Student: The target is an HTH arsR-type domain-containing protein: MIVKKHEHDAGEVEFIHAEKAESVRSMMRSDDQFFRFAEKIKTLGDPTRLKILFALSQAELCVCDIANLLCVSNSLISHHLRLLKTMRLVRYRREGKMAFYVLDDEHIRNIFTEGFNHIEE

The starting binder is: SSSPSSDEIMRGIEIFFARMSVMMDLLAELESSDDSDDSDDIEARLARAREAFEEAREWLDENL

The two are predicted to dock like this:
């Protein structure tokens, strides 16, 4: 496994699984787009949950890579993922010692894909 | 009945996201609550929100 190095101060984390995480980074929407989407669907507060779901709509990711991608703590990402799993919106699979999170099924993937495509109208 | 229009599907998606947001907020509130009186109220609201969320999810399963 080759890990792409990122040069940041405190909180700097190289991607554990760089191929998928770098692909998702290139596809992420701007913070303004996620904020506007959150307002459009009448969601209050930070769009972090929407960013997580968008990232997982693009690829399977571990907690550490999601946290790095969004520049937030692992504990915050783990908290959101636990809630999303309780709602059966995400699940995980194991690969070695790591858990990779994925959208729960193809129906959920279709819902998020159609919803996120409307950000770009 | 007939198939839903594109506008009806998009409204269904908007409803799904709104109900998802309500559930996420209630689950977070429940997790941070240490008071059993508050948690009983939150759990009652969560049960109603879960039913509404699952209804929106099932509709999209059938129509999207």
């Amino acid at each position: 496994m080759i890990v792409k190095k990122h040069e940041h101060d405190a909180g700097e984390v190289e991607f554990i699984h760089a191929e998928k995480a770098e692909s998702v980074r290139s596809m992420m929407r701007s913070d303004d787009q996620f904020f506007r989407f959150a307002e459009k669907i009448k969601t209050l507060g930070d769009p972090t949950r929407l960013k997580i779901l968008f990232a997982l709509s693009q690829a399977e990711l571990c907690v550490c890579d999601i946290a790095n991608l969004l520049c937030v703590s692992n504990s915050l990402i783990s908290h959101h993922l636990r809630l999303l799993k309780t709602m059966r919106l995400v699940r995980y699979r194991r690969e070695g010692k790591m858990a990779f999170y994925v959208l729960d099924d193809e129906h959920i993937r279709n819902i998020f894909t159609e919803g996120f495509n409307h950000i770009e109208e | 009945s007939s198939s839903p229009s594109s506008d009806e599907i998009m409204r269904g998606i908007e409803i799904f996201f709104a109900r998802m947001s309500v559930m996420m907020d209630l689950l977070a509130e429940l997790e941070s609550s240490d008071d059993s009186d508050d948690s009983d109220d939150i759990e009652a609201r969560l049960a109603r929100a879960r039913e509404a969320f699952e209804e929106a999810r099932e509709w999209l399963d059938e129509n999207l």

All structures and binding effects here are computed predictions, not measurements.

The first step changes the binder by S21D+R48E+D61R. S21 hydrogen-bonds to target T43 and R49, D61 rests against target H107, and R48 has no steady partner. How would this alter engagement?

Tutor: It is predicted to strengthen engagement, and this becomes the baseline. D21 forms a salt bridge with target R49, while R61 forms one with D105 and keeps H107. E48 makes no steady contact. Pairing opposite charges probably helps, though no single change can take the credit.

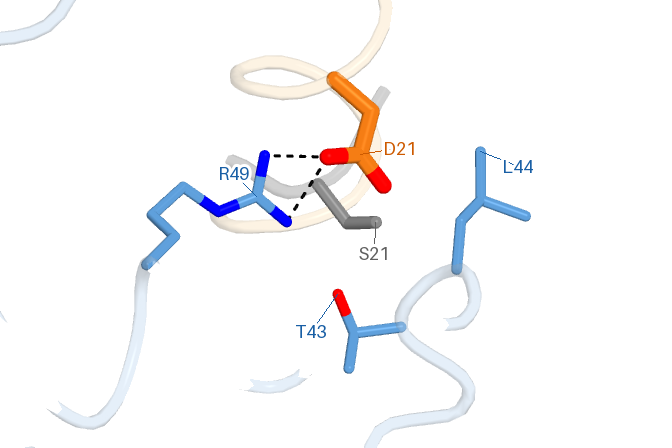
S21D beside target T43, L44 and R49, with the old side chain gray, the new one orange and target residues blue. Each close-up shows one of several predicted models, with close polar atoms joined by dashes; only those that persist from model to model count as bonds in the text.

Student: Does M23E+M24Q+E31R weaken or strengthen binding? Both methionines touch target M87, M24 also meets R49 and L83, and E31 pairs with R82.

Tutor: It weakens predicted binding greatly, leaving no reliable placement for the binder. Polar groups probably suit the greasy patch around target M87 poorly, and R31 could repel R82.

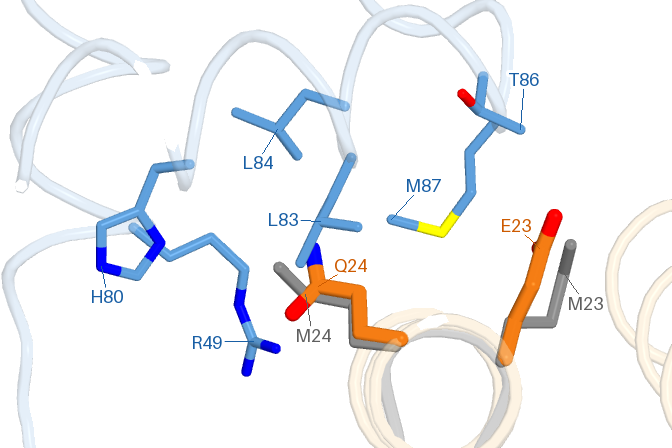
M24Q and M23E overlaid on the baseline pose, near target R49, L83 and M87.

Student: Binder I13 lies against target I111 and E114, E14 touches I41 and pairs with K42, and E31 pairs with R82. Will I13M+E14R+E31M bind worse?

Tutor: Yes, far worse in the prediction, with no trustworthy bound arrangement. A likely cause is removing the acids that face target K42 and R82, especially as R14 puts like charges together.

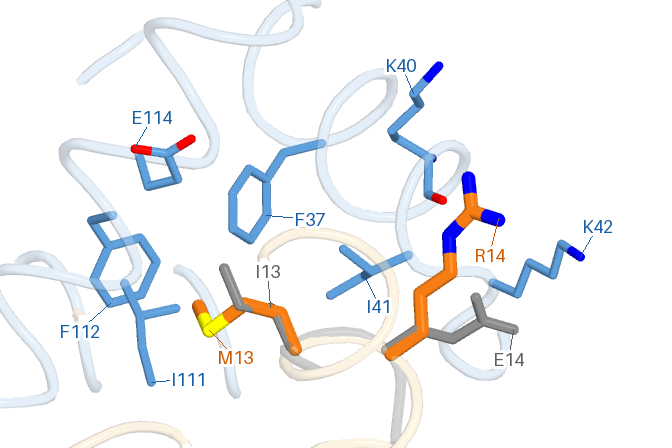
I13M and E14R overlaid on the baseline pose, near target I41, K42, I111 and E114.

Student: Does E14I+L27N+E31Y strengthen the hold? It replaces those same glutamates, plus L27, which nestles against target L83 and T86.

Tutor: No, predicted binding gets weaker. I14 keeps target I41 but loses K42, N27 only grazes T86, and Y31 has no steady partner. The lost salt bridges and thinner nonpolar contact could both matter.

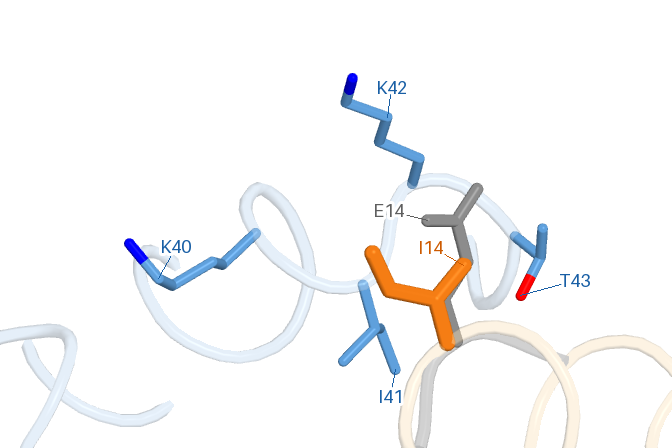
E14I beside target K40, I41, K42 and T43.

Student: Binder M10 touches target E114, G115 and H118, R61 meets D105 and H107, and L64 covers N110, I111 and E114. Does M10S+R61H+L64T weaken the interaction?

Tutor: Yes, the predicted interaction weakens sharply, and the binder's position becomes uncertain. Histidine is mostly neutral, a poor substitute opposite target D105, and the smaller polar residues offer less nonpolar surface. Which loss matters most is unclear.

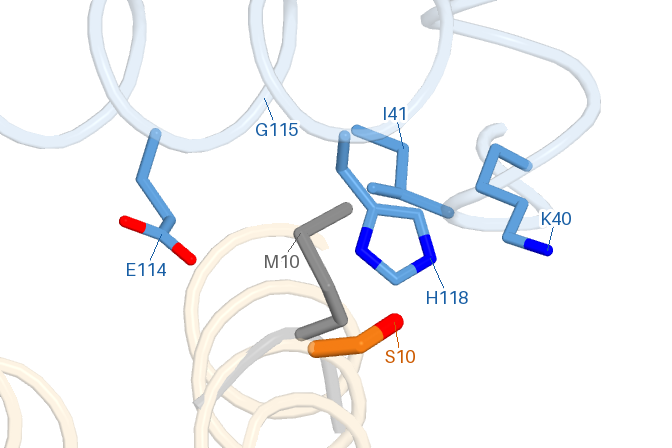
M10S overlaid on the baseline pose, near target E114, G115 and H118.

Student: How would M10G+M20V+D21S affect engagement? M10 has the contacts just described, M20 touches target R49, M87 and L89, and D21 pairs with R49.

Tutor: Predicted engagement is about unchanged, so the baseline stays. The G10 backbone hydrogen-bonds to target H118, V20 keeps M87 and L89, and S21 hydrogen-bonds to R49. Binder F16 and F17 gain target F112, perhaps offsetting contacts lost by binder S6 and I9. Evidently M10 can be spared in this combination, so its loss alone may not explain the previous step.

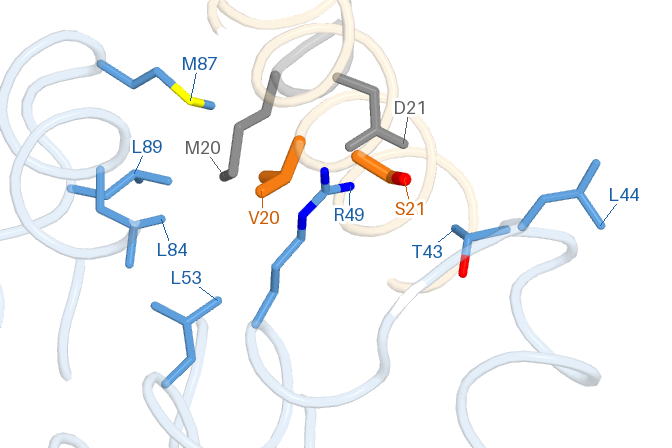
M20V and D21S beside target T43, R49, M87 and L89.

Student: Does M10K+D21I+M24E weaken or strengthen binding? M10 sits by target E114, G115 and H118, D21 pairs with R49, and M24 touches R49, L83 and M87.

Tutor: It weakens predicted binding. K10 retains only target H118, and I21 touches T43 and R49 without a salt bridge. E24 keeps its neighbors, pairs with R49 and hydrogen-bonds to H80. Placing its charge beside nonpolar L83 and M87 may cost more than those bonds repay.

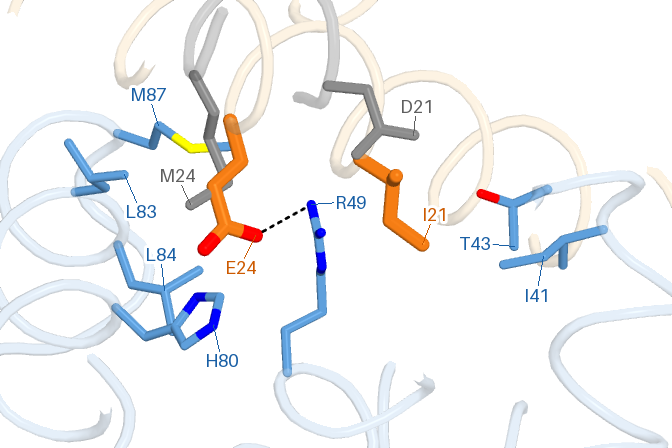
M24E and D21I beside target T43, R49, H80, L83 and M87.

Student: Binder S2, A28 and E29 have no steady target contacts. Will S2P+A28D+E29A bind worse?

Tutor: No, it is predicted to bind better, and becomes the baseline, carrying the first step's changes too. D28 hydrogen-bonds to target H79, while P2 and A29 remain without partners. The added bond is a plausible reason, although alanine may also favor the binder's helix.

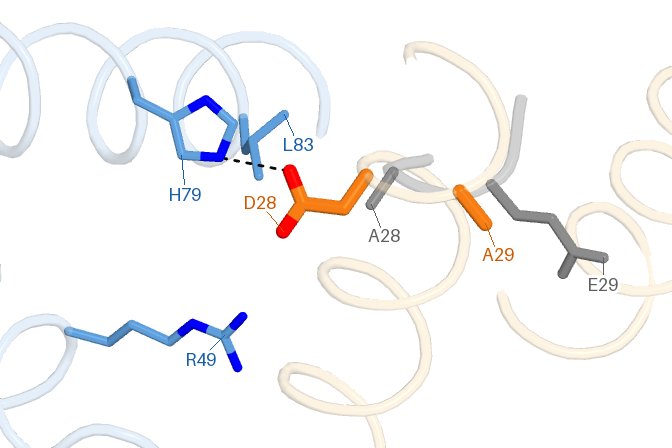
A28D and E29A, with target R49, H79 and L83.

Student: Binder S3, D38 and D41 also lack steady target contacts. Does S3P+D38E+D41E strengthen the hold?

Tutor: No, predicted binding stays roughly where it was, and the baseline stands. The replacements find no partners either, and the acid swaps preserve charge, so the target probably sees little difference.

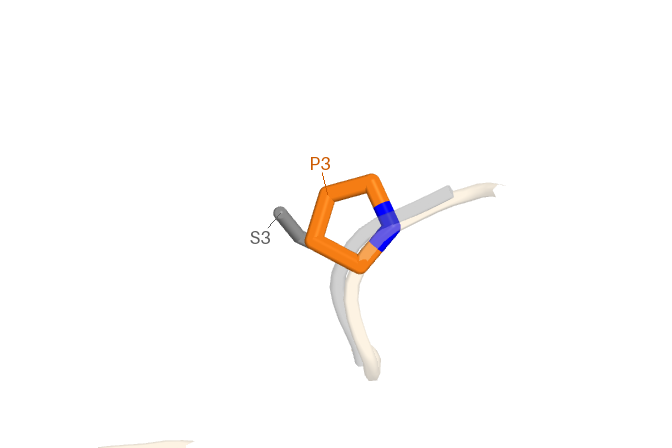
S3P, with no target residue close enough to draw.

Student: Binder E14 meets target I41 and K42, F17 sits against I41, L50 and I111, and D21 bonds to T43 and R49. Does E14F+F17L+D21A weaken the interaction?

Tutor: Yes, by a wide margin in the prediction. F14 touches target K40 and I41, L17 touches F37, I41 and L50 but misses I111, and A21 touches L44. These nonpolar contacts apparently cannot replace the salt bridges to K42 and R49, and leucine may fill the aromatic ring's space less well.

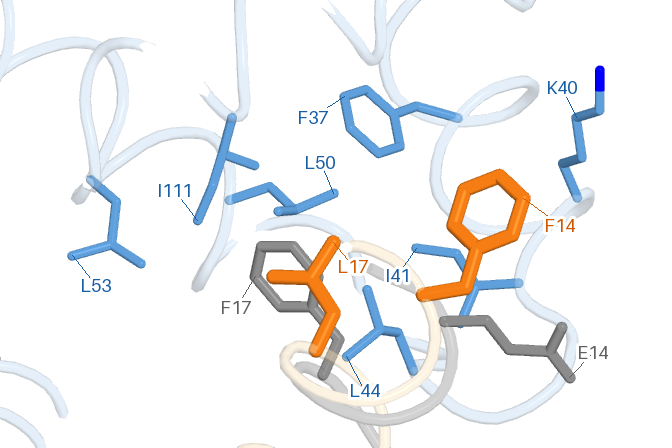
F17L and E14F beside target F37, K40, I41 and L50.

Student: How would E14M+R57A+L64P alter engagement? E14 pairs with target K42, and R57 bonds to D105 and the M87 backbone. L64 covers N110, I111 and E114, its backbone hydrogen-bonding to N110.

Tutor: It greatly weakens predicted engagement. M14 keeps only target I41, while A57 and P64 have no steady contacts. Alanine lacks arginine's reach and charge, and proline constrains the backbone, so the second helix and tail probably lose much of their grip.

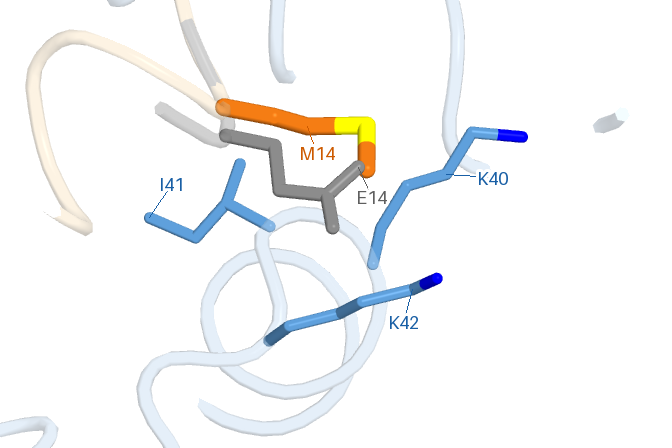
E14M beside target K40, I41 and K42.

Student: Does S6R+D7F+F17W weaken or strengthen binding? S6 hydrogen-bonds to target H118, D7 just brushes it, and F17 meets I41, L50 and I111.

Tutor: It weakens predicted binding drastically, with no dependable fit. Tryptophan may be too bulky for that nonpolar hollow, but the larger residues near target H118 could also be responsible.

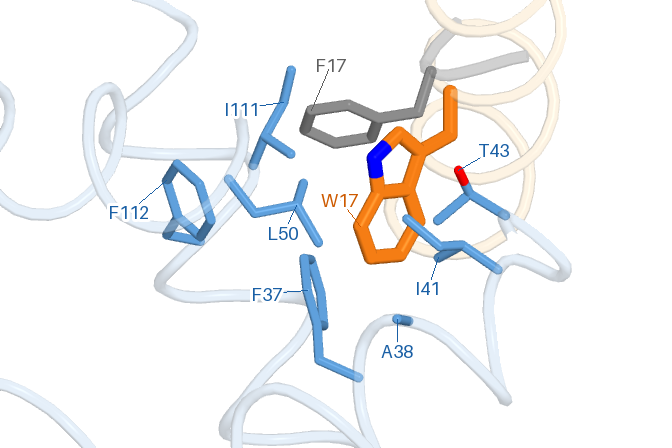
F17W overlaid on the baseline pose, near target F37, I41, L50 and I111.

Student: Binder E31 pairs with target R82, F53 touches M87 and L89, and L64 lies along N110, I111 and E114. Will E31Q+F53Y+L64F bind worse?

Tutor: Yes, it is predicted to bind much worse. Q31 only skims target H79, R82 and L83. Y53 and F64 keep their neighbors, though the backbone bond to N110 disappears. Losing the R82 salt bridge may contribute, but the contacts don't fully explain so large a drop.

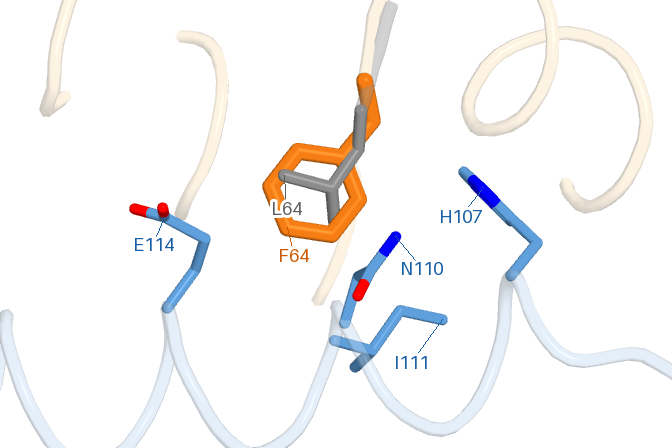
L64F beside target H107, N110, I111 and E114.

Student: Does E14K+R57E+L64Q strengthen the hold? E14 pairs with target K42, R57 bonds to D105 and the M87 backbone, and L64 touches N110, I111 and E114.

Tutor: No, predicted binding gets far weaker, with no convincing placement. The charge reversals would set lysine against target K42 and glutamate against D105, likely turning attraction into repulsion. Glutamine is also a poorer match for I111.

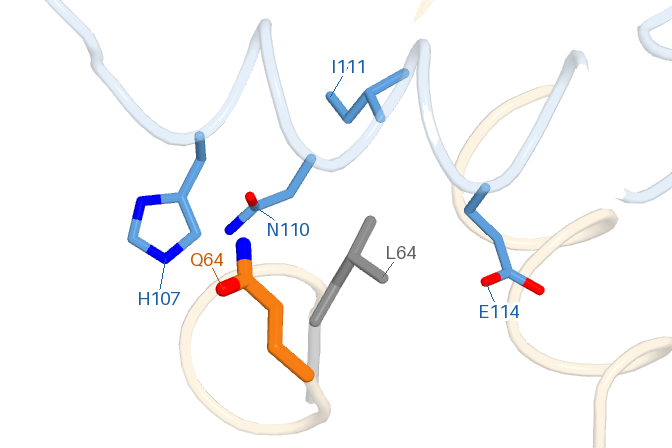
L64Q overlaid on the baseline pose, near target H107, N110, I111 and E114.

Student: Binder M20 sits among target L53, M87 and L89, E31 pairs with R82, and R61 pairs with D105. Does M20R+E31A+R61M weaken the interaction?

Tutor: Yes, severely in the prediction, and the bound arrangement is unresolved. Arginine would bring a charge into a greasy site where valine was tolerated, while A31 and M61 cannot form salt bridges. Any of these could contribute.

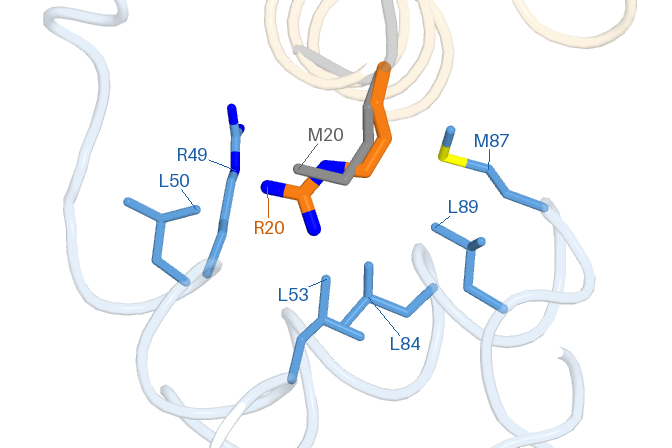
M20R overlaid on the baseline pose, near target R49, L53, M87 and L89.

Student: How would M23K+R50K+R61T affect engagement? M23 touches target M87, R50 lightly contacts T86, and R61 meets D105 and H107.

Tutor: It weakens predicted engagement greatly, leaving the binder's position in doubt. R50K is chemically mild, so the likelier causes are a charge beside target M87 and a short, neutral threonine opposite D105.

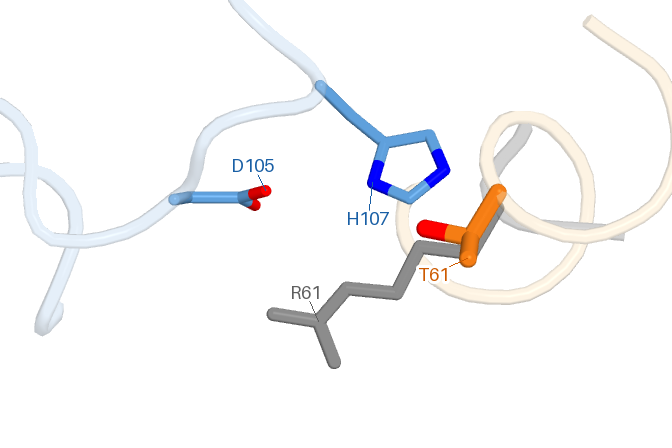
R61T overlaid on the baseline pose, near target D105 and H107.

Student: Which design is best overall, and what does this target want?

Tutor: The best carries S2P+S21D+A28D+E29A+R48E+D61R. It has a confidently modelled interface and is predicted to bind better than the start.

Its sequence is: SPSPSSDEIMRGIEIFFARMDVMMDLLDALESSDDSDDSDDIEARLAEAREAFEEAREWLRENL

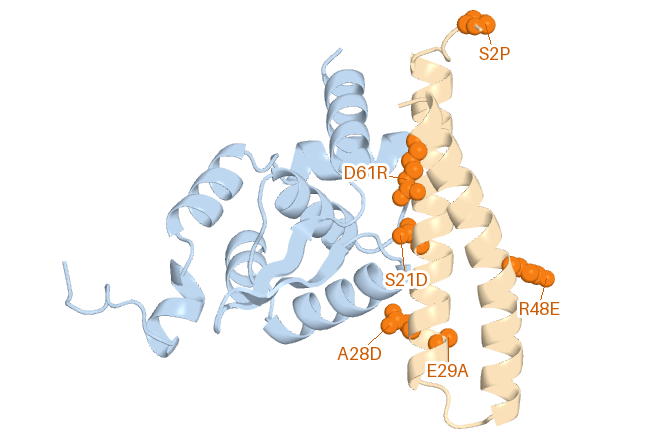
The final complex, with the target pale blue, the binder pale orange and side chains that differ from the start as orange spheres.

Tutor: The predictions favor a nonpolar core flanked by matched charges. Binder I13, F16, F17, L60 and L64 gather around target I111, with F17 also reaching I41 and L50. Binder M20, M23, M24, L27 and F53 surround target M87. Keep these hydrophobic and near their present size, although valine at 20 is tolerated in one combination.

Around that core, the predictions favor acids at binder 14, 21 and 31, facing target K42, R49 and R82, with serine a possible alternative at 21. They also favor aspartate at 28 for target H79, and arginines at 57 and 61 for D105. Binder position 10 has some latitude, as do the noncontacting positions 3, 38 and 41.

Avoid putting charges into the core or removing or reversing the flanking charges. Be wary of replacing F17 or L64, since every variant doing so has much weaker predicted binding. Because the changes always come in groups, these preferences for individual positions remain inferences.